User: How can a small helical binder grip a surface where aromatic and aliphatic side chains lie among charged groups, covering the oily parts without leaving polar atoms unpaired? The target is a beta-hydroxyacyl-ACP dehydratase from Bacillaceae.

Target sequence: MIDIQSVLPHRYPFLLIDQVVCKEELTYAKGIKLVSRGDWFMNRNEENPKMPEVLILEAIGQLGAFVLPEKEKSLGLLSGVRNVRFFHSVHPGDQLDLEFEIIKLRSQAFKGRGTASVNGLKVAEVEEITVSYLRS

Starting minibinder: SNLPPLILIYMLEQQGKIEDARKLQDLADKLLAILQEEFGDEEETPEIKARVEKQMNRVFKKLEEIEARQ

The two are predicted to dock like this:
């Protein structure tokens, strides 16, 4: 099991990846977010709140950091998205299955594509996502 | 075109710190413009790498300033 905190220096509440299921360095990663009513972004006044779409995108971008060689002190920023689609809302109790694939790599940024699914049903996809990072 | 949402910008907006969120967004937009140039067909050059690093440091400096006021 990959130690999530060893790759993403941010902690709760900013970390949105609960587990990295598998990865191939410089190629792809797959991960999981367990969506909870107790998550900091949930509207507690609603009976069936939803995960904000911007945070679904953030989770996909955070997963991308695991495709790179491990870095203890790198800080990643989601810098751009293109051709984003959201198909279904995401709610407490859902397991968000995340996938990220590298398209192009540079020394301080990468570009990739990603998806999020619940029970095999695609809930979000992004054709092009750019993540910036500082190497220590 | 789509603008990147940053988790920190989202949180600033939720806290009602709209001007800080806008300023951080402006800095992030400038970073994206440099990155789009870097991801062209050309090889990565030392000049482009330096511009990316400089703009990244501006983003992080703004974040430190925002955090210091809290």
């Amino acid at each position: 099991m990959i130690d999530i905190q060893s790759v993403l220096p941010h902690r709760y509440p900013f970390l949105l990846i609960d587990q990295v299921v598998c990865k191939e360095e410089l190629t792809y990663a797959k991960g999981i977010k367990l969506v909870s009513r107790g998550d900091w972004f949930m509207n507690r006044n609603e009976e069936n709140p939803k995960m904000p779409e911007v945070l679904i995108l953030e989770a996909i971008g955070q997963l991308g950091a695991f495709v790179l060689p491990e870095k203890e002190k790198s800080l990643g920023l989601l810098s751009g998205v293109r051709n984003v689609r959201f198909f279904h809302s995401v709610h407490p109790g859902d397991q968000l299955d995340l996938e990220f694939e590298i398209i192009k790599l540079r020394s301080q940024a990468f570009k990739g594509r990603g998806t999020a699914s619940v029970n095999g049903l695609k809930v979000a996809e992004v054709e092009e996502i750019t993540v910036s990072y500082l190497r220590s | 075109s789509n603008l990147p949402p940053l988790i920190l910008i989202y949180m600033l907006e939720q806290q009602g710190k709209i001007e800080d969120a806008r300023k951080l967004q402006d800095l992030a937009d400038k970073l994206l413009a440099i990155l789009q140039e870097e991801f062209g067909d050309e090889e990565e050059t030392p000049e482009i790498k330096a511009r990316v690093e400089k703009q990244m440091n501006r983003v992080f400096k703004k974040l430190e300033e925002i955090e210091a006021r809290q």

Expert: Each mutant is compared with its parent, the best design up to that point. All structures and binding outcomes here are computational estimates, and none has been measured.

User: Is predicted binding enhanced by F39H with M56E?

Expert: The binder's Phe39 sits in helix 2 and Met56 in helix 3, with unknown partners because the starting design has no reliable placement on the target. No, predicted binding is diminished, and the parent stays. The mutant's placement is also uncertain, so contacts cannot explain the loss.

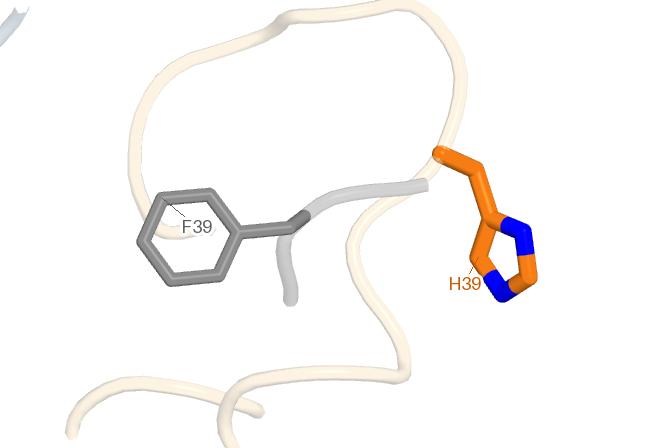
F39H, with the old binder laid onto the new pose (old side chain gray, new orange); target residues, blue in close-ups, are too distant to be drawn. Each close-up shows one of several predicted models, with close polar atoms joined by dashes; some don't hold up in repeat predictions, and the text doesn't count them.

User: Is binding preserved, improved or reduced following S1W and L8V?

Expert: Neither the binder's terminal Ser1 nor its Leu8 in helix 1 has dependable contacts. Predicted binding is preserved. The placement remains unresolved, and neither substitution is kept.

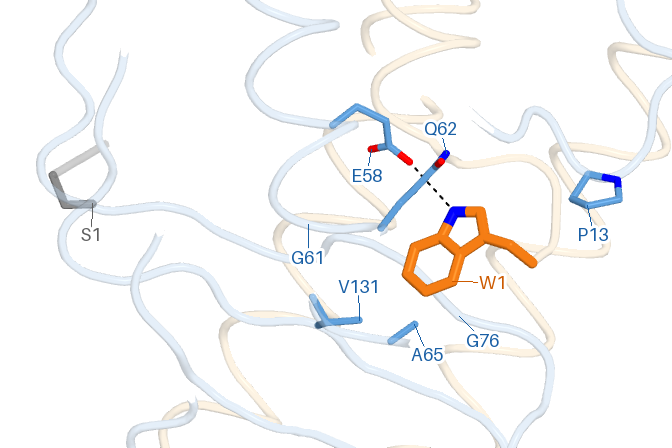
S1W, with the old binder laid onto the new pose, near target Pro13, Glu58 and Gln62.

User: Predict the effect of M11Y and K49S on complex formation.

Expert: The binder's Met11 in helix 1 and Lys49 in helix 3 likewise lack assignable partners. Complex formation is predicted to be unaffected. Tyr11 now rests against target Phe14 and Trp40, and Ser49 makes a backbone hydrogen bond with target Gln108, but these bring no clear advantage and the parent stays.

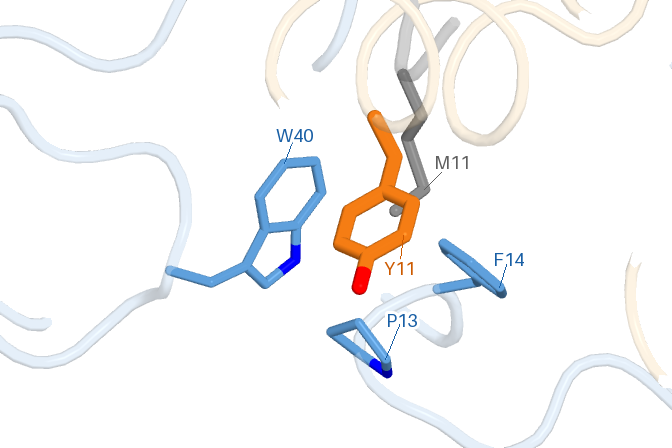
M11Y beside target Pro13, Phe14 and Trp40.

User: Does L32E enhance binding?

Expert: The binder's Leu32 lies in helix 2, its contacts also undefined. Yes, predicted binding is enhanced, and this mutant becomes the parent. Glu32 lies against target Gly80, in a strand. A polar side chain may suit this spot beside target Ser79 better than leucine, helping the binder settle into one orientation.

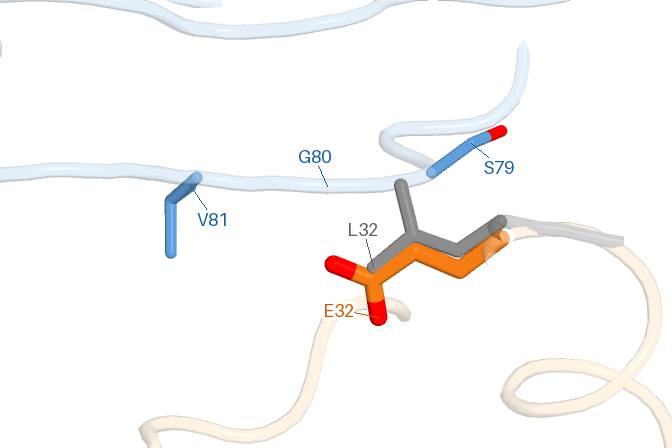
L32E beside target Ser79, Gly80 and Val81.

User: Does P5V preserve, improve or reduce binding?

Expert: Pro5, in the binder's first helix, touches target Ser79. Predicted binding is reduced, so proline stays. Val5 meets target Leu77 in a shifted pose, while binder Leu6 leaves that residue for target Leu57 and Leu78, and binder Lys49 loses its backbone hydrogen bond with target Gln108. Proline's rigid ring may help position the start of the helix.

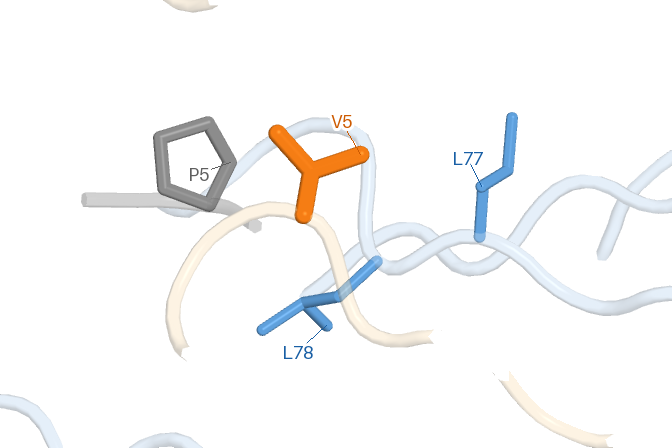
P5V, with the old binder laid onto the new pose, near target Leu77 and Leu78.

User: What should L6T with F60D do to complex formation?

Expert: The binder's Leu6 in helix 1 contacts target Leu77, and its Phe60 in helix 3 covers target Leu75, Leu77 and Leu134. Complex formation is predicted to be favoured, and both substitutions carry forward. Thr6 hydrogen-bonds to target Glu58, while Asp60 has no lasting partner. The pose shifts, bringing binder Leu3 and Pro4 onto target Phe14 and binder Pro5 onto target Leu77. Pairing a hydroxyl with a carboxylate plausibly helps, though removing the bulky ring could also permit the shift, so neither substitution earns sole credit.

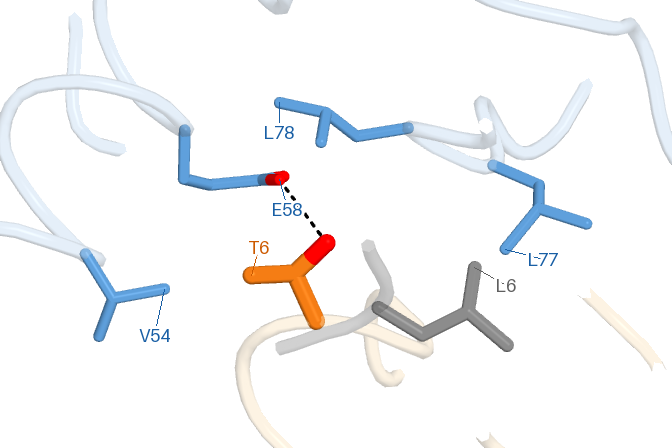
L6T among target Val54, Glu58, Leu77 and Leu78.

User: Is binding enhanced by I7G?

Expert: Ile7, in binder helix 1, nestles against target Phe14, Trp40 and Glu58. No, predicted binding is diminished, and isoleucine stays. Gly7 makes a backbone hydrogen bond with target Glu58, but the pose moves and binder Leu3 and Pro4 leave target Phe14. Glycine probably leaves the aromatic patch uncovered and loosens the helix.

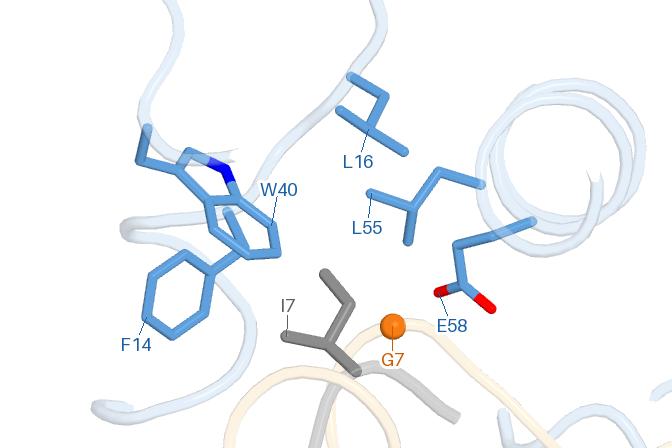
I7G among target Phe14, Leu16, Trp40, Leu55 and Glu58.

User: Is binding preserved, improved or reduced after A28M?

Expert: The binder's Ala28, in helix 2, touches target Leu77. Predicted binding is improved, making this the parent. Met28 reaches both Leu77 and Ser79 on the target. Other contacts rearrange: binder Thr6 gains target Val54, and binder Leu35 trades target Ala109 for Thr130. The longer, flexible side chain may fill space over the strand and adjust how the helices sit.

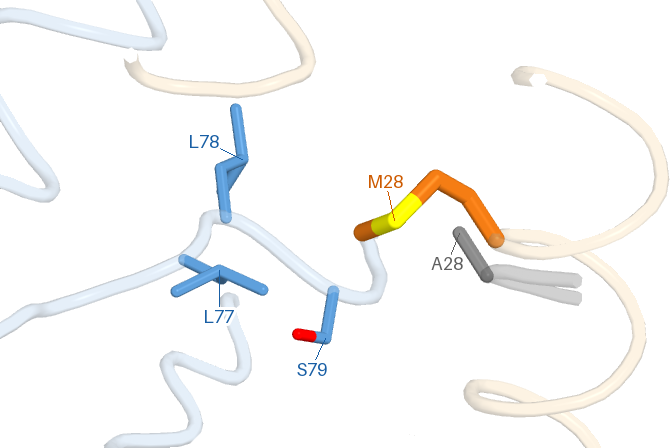
A28M beside target Leu77, Leu78 and Ser79.

User: Predict how E53L affects complex formation.

Expert: Glu53, in binder helix 3, only grazes target Gln108. The substitution is predicted to leave complex formation unaffected and is not kept. Leu53 merely brushes target Leu134, probably burying too little surface to matter.

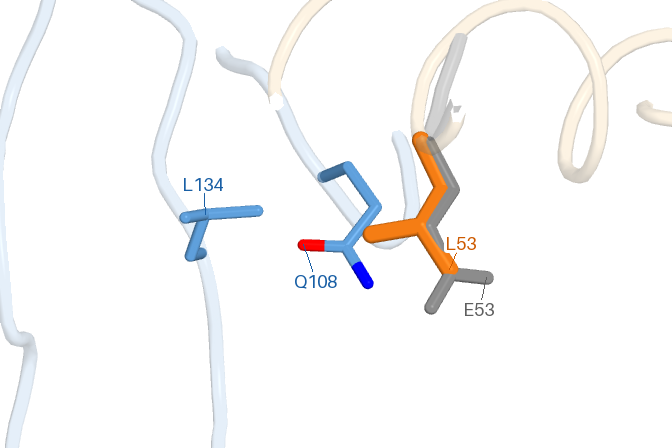
E53L near target Gln108 and Leu134.

User: Do P4Y and E44Q together enhance binding?

Expert: Both lie in binder loops. Pro4 fits against target His10, Phe14 and Glu58, while Glu44 contacts target Arg106 and hydrogen-bonds to the side chain and backbone of target Ser107. No, predicted binding is greatly diminished, and the parent stays. Of those target partners, Tyr4 keeps only Phe14 and Gln44 only Arg106. Tyrosine may be too large for proline's niche, and the lost hydrogen bonds may add to the cost, but this mutant cannot separate the two.

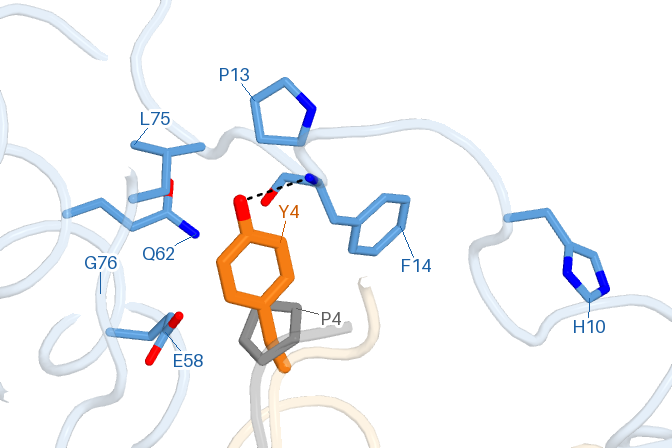
P4Y near target His10, Phe14, Glu58 and Gln62.

User: Do L3I and E38M preserve, improve or reduce binding?

Expert: Leu3, in the binder's opening loop, touches target Phe14. Its Glu38, in helix 2, lies against target Arg106 and shares a backbone hydrogen bond with it. Predicted binding is improved, and both substitutions join the parent. Ile3 and Met38 keep the same partners, without that hydrogen bond. Methionine may suit the hydrocarbon stem of arginine, or isoleucine may fit the ring better; the contacts alone do not explain the gain.

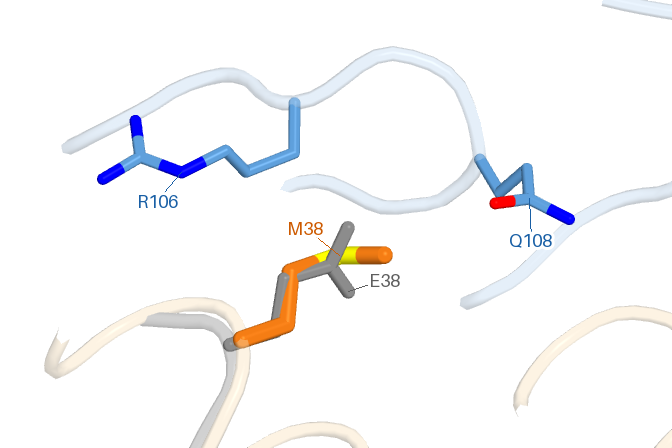
E38M near target Arg106 and Gln108.

User: What is expected of complex formation with K49E?

Expert: Lys49, in binder helix 3, has a backbone hydrogen bond with target Gln108. Complex formation is predicted to be unaffected, so lysine stays. Glu49 makes the same bond, suggesting that side-chain charge matters little here.

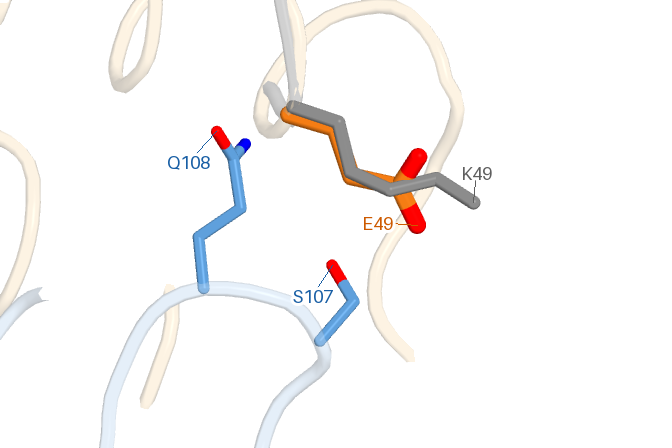
K49E near target Ser107 and Gln108.

User: Is binding enhanced in the F39V, E44V mutant?

Expert: The binder's Phe39 spreads across target Lys104, Arg106, Ala109, Phe110 and Lys111, and its Glu44 holds target Arg106 and Ser107. No, predicted binding falls sharply, and both substitutions are dropped. The valines make only glancing contact, and backbone hydrogen bonds from binder Asp41 and Lys49 to the target disappear. Valine is probably too short to replace a ring lying among long side chains, although the change at position 44 may contribute.

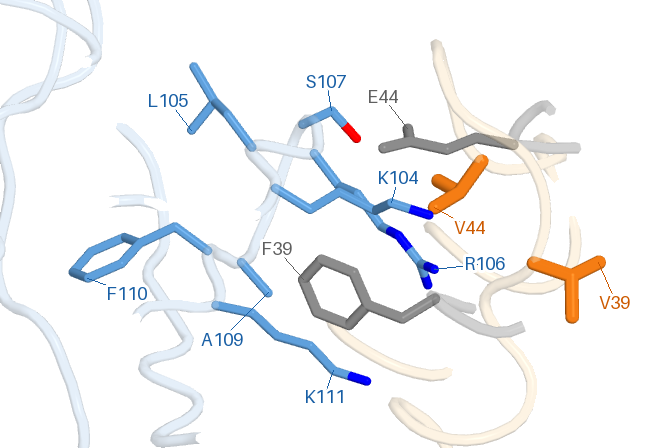
F39V and E44V near target Lys104, Arg106, Ser107, Phe110 and Lys111.

User: Following Y10F, is binding preserved, improved or reduced?

Expert: Tyr10, in binder helix 1, sits among target Trp40, Pro52, Val54 and Leu55. Predicted binding is preserved, and the parent stays. Phe10 occupies the same hydrophobic patch, exchanging target Val54 for Phe41, which suggests that the ring matters more than its hydroxyl.

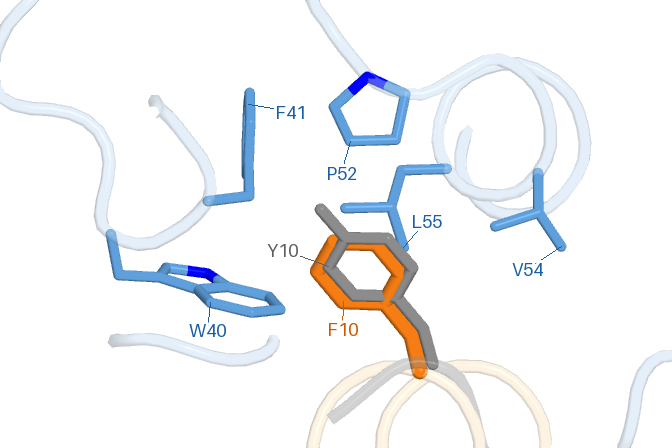
Y10F among target Trp40, Phe41, Pro52, Val54 and Leu55.

User: Predict the outcome of E44S with M56G for complex formation.

Expert: The binder's Glu44 engages target Arg106 and Ser107, and its Met56 lies across target Leu77, Ser132, Tyr133 and Leu134. Complex formation is predicted to be essentially unaffected, and neither substitution is kept. Ser44 and Gly56 scarcely reach the target, but helix 2 gains contacts that may compensate, including a hydrogen bond from binder Glu32 to target Ser79. Glu44 thus looks replaceable, which points to P4Y and F39V as the likelier causes of the large losses, without proving it.

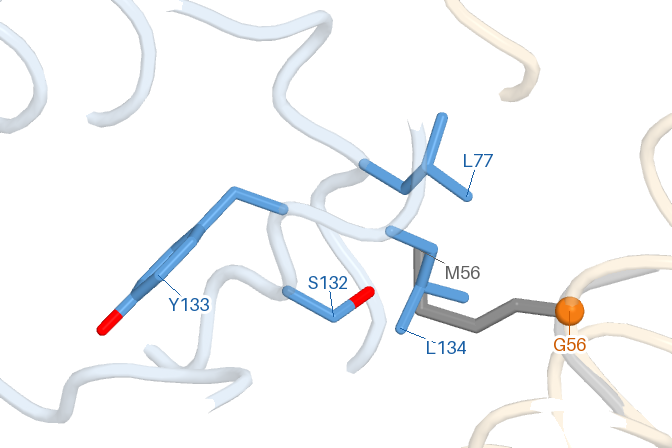
M56G near target Leu77, Ser132, Tyr133 and Leu134.

User: Does E32D enhance binding?

Expert: The binder's Glu32 rests on target Ser79 and Gly80. No, predicted binding is essentially unaltered, and glutamate stays. The shorter Asp32 retains target Ser79, while binder Gln36 gains hydrogen bonds to target Lys111 and Thr130. Either acid seems acceptable here.

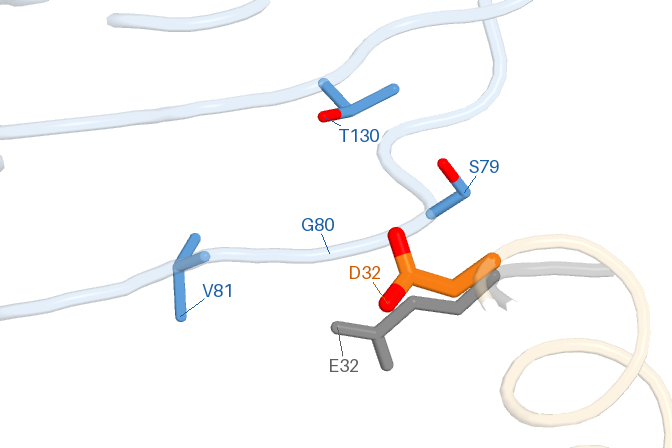
E32D near target Ser79, Gly80, Val81 and Thr130.

User: Which design ranks best overall?

Expert: The one carrying L3I, L6T, A28M, L32E, E38M and F60D. Its predicted binding is far better than the starting design's, and its interface is modelled with confidence.

Its sequence: SNIPPTILIYMLEQQGKIEDARKLQDLMDKLEAILQEMFGDEEETPEIKARVEKQMNRVDKKLEEIEARQ

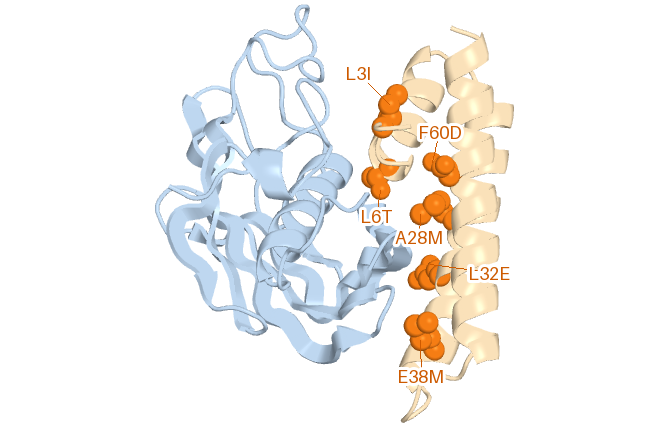
The whole final complex, target pale blue and binder pale orange, with side chains that differ from the start as orange spheres.

User: What does this target want from a binder?

Expert: The predictions favour a closely fitting opening loop and first helix. Binder Ile3, Pro4 and Ile7 cover target Phe14, Pro5 meets target Leu77, and an aromatic ring at position 10 lies by target Trp40. Within this hydrophobic stretch, Thr6 offers a small hydrogen-bond donor to target Glu58.

Along the target's strands, they favour methionine at binder position 28, an acid at 32 and phenylalanine at 39. The binder's Thr6 and Asp60 are supported only as a pair, as are Ile3 and Met38. Positions 49 and 53 tolerate the substitutions tried, and 44 and 56 can shrink together despite their contacts.

The predictions argue against valine in place of binder Pro5 or glycine in place of Ile7 and, less certainly, against a bulky ring at position 4 or a smaller side chain at 39.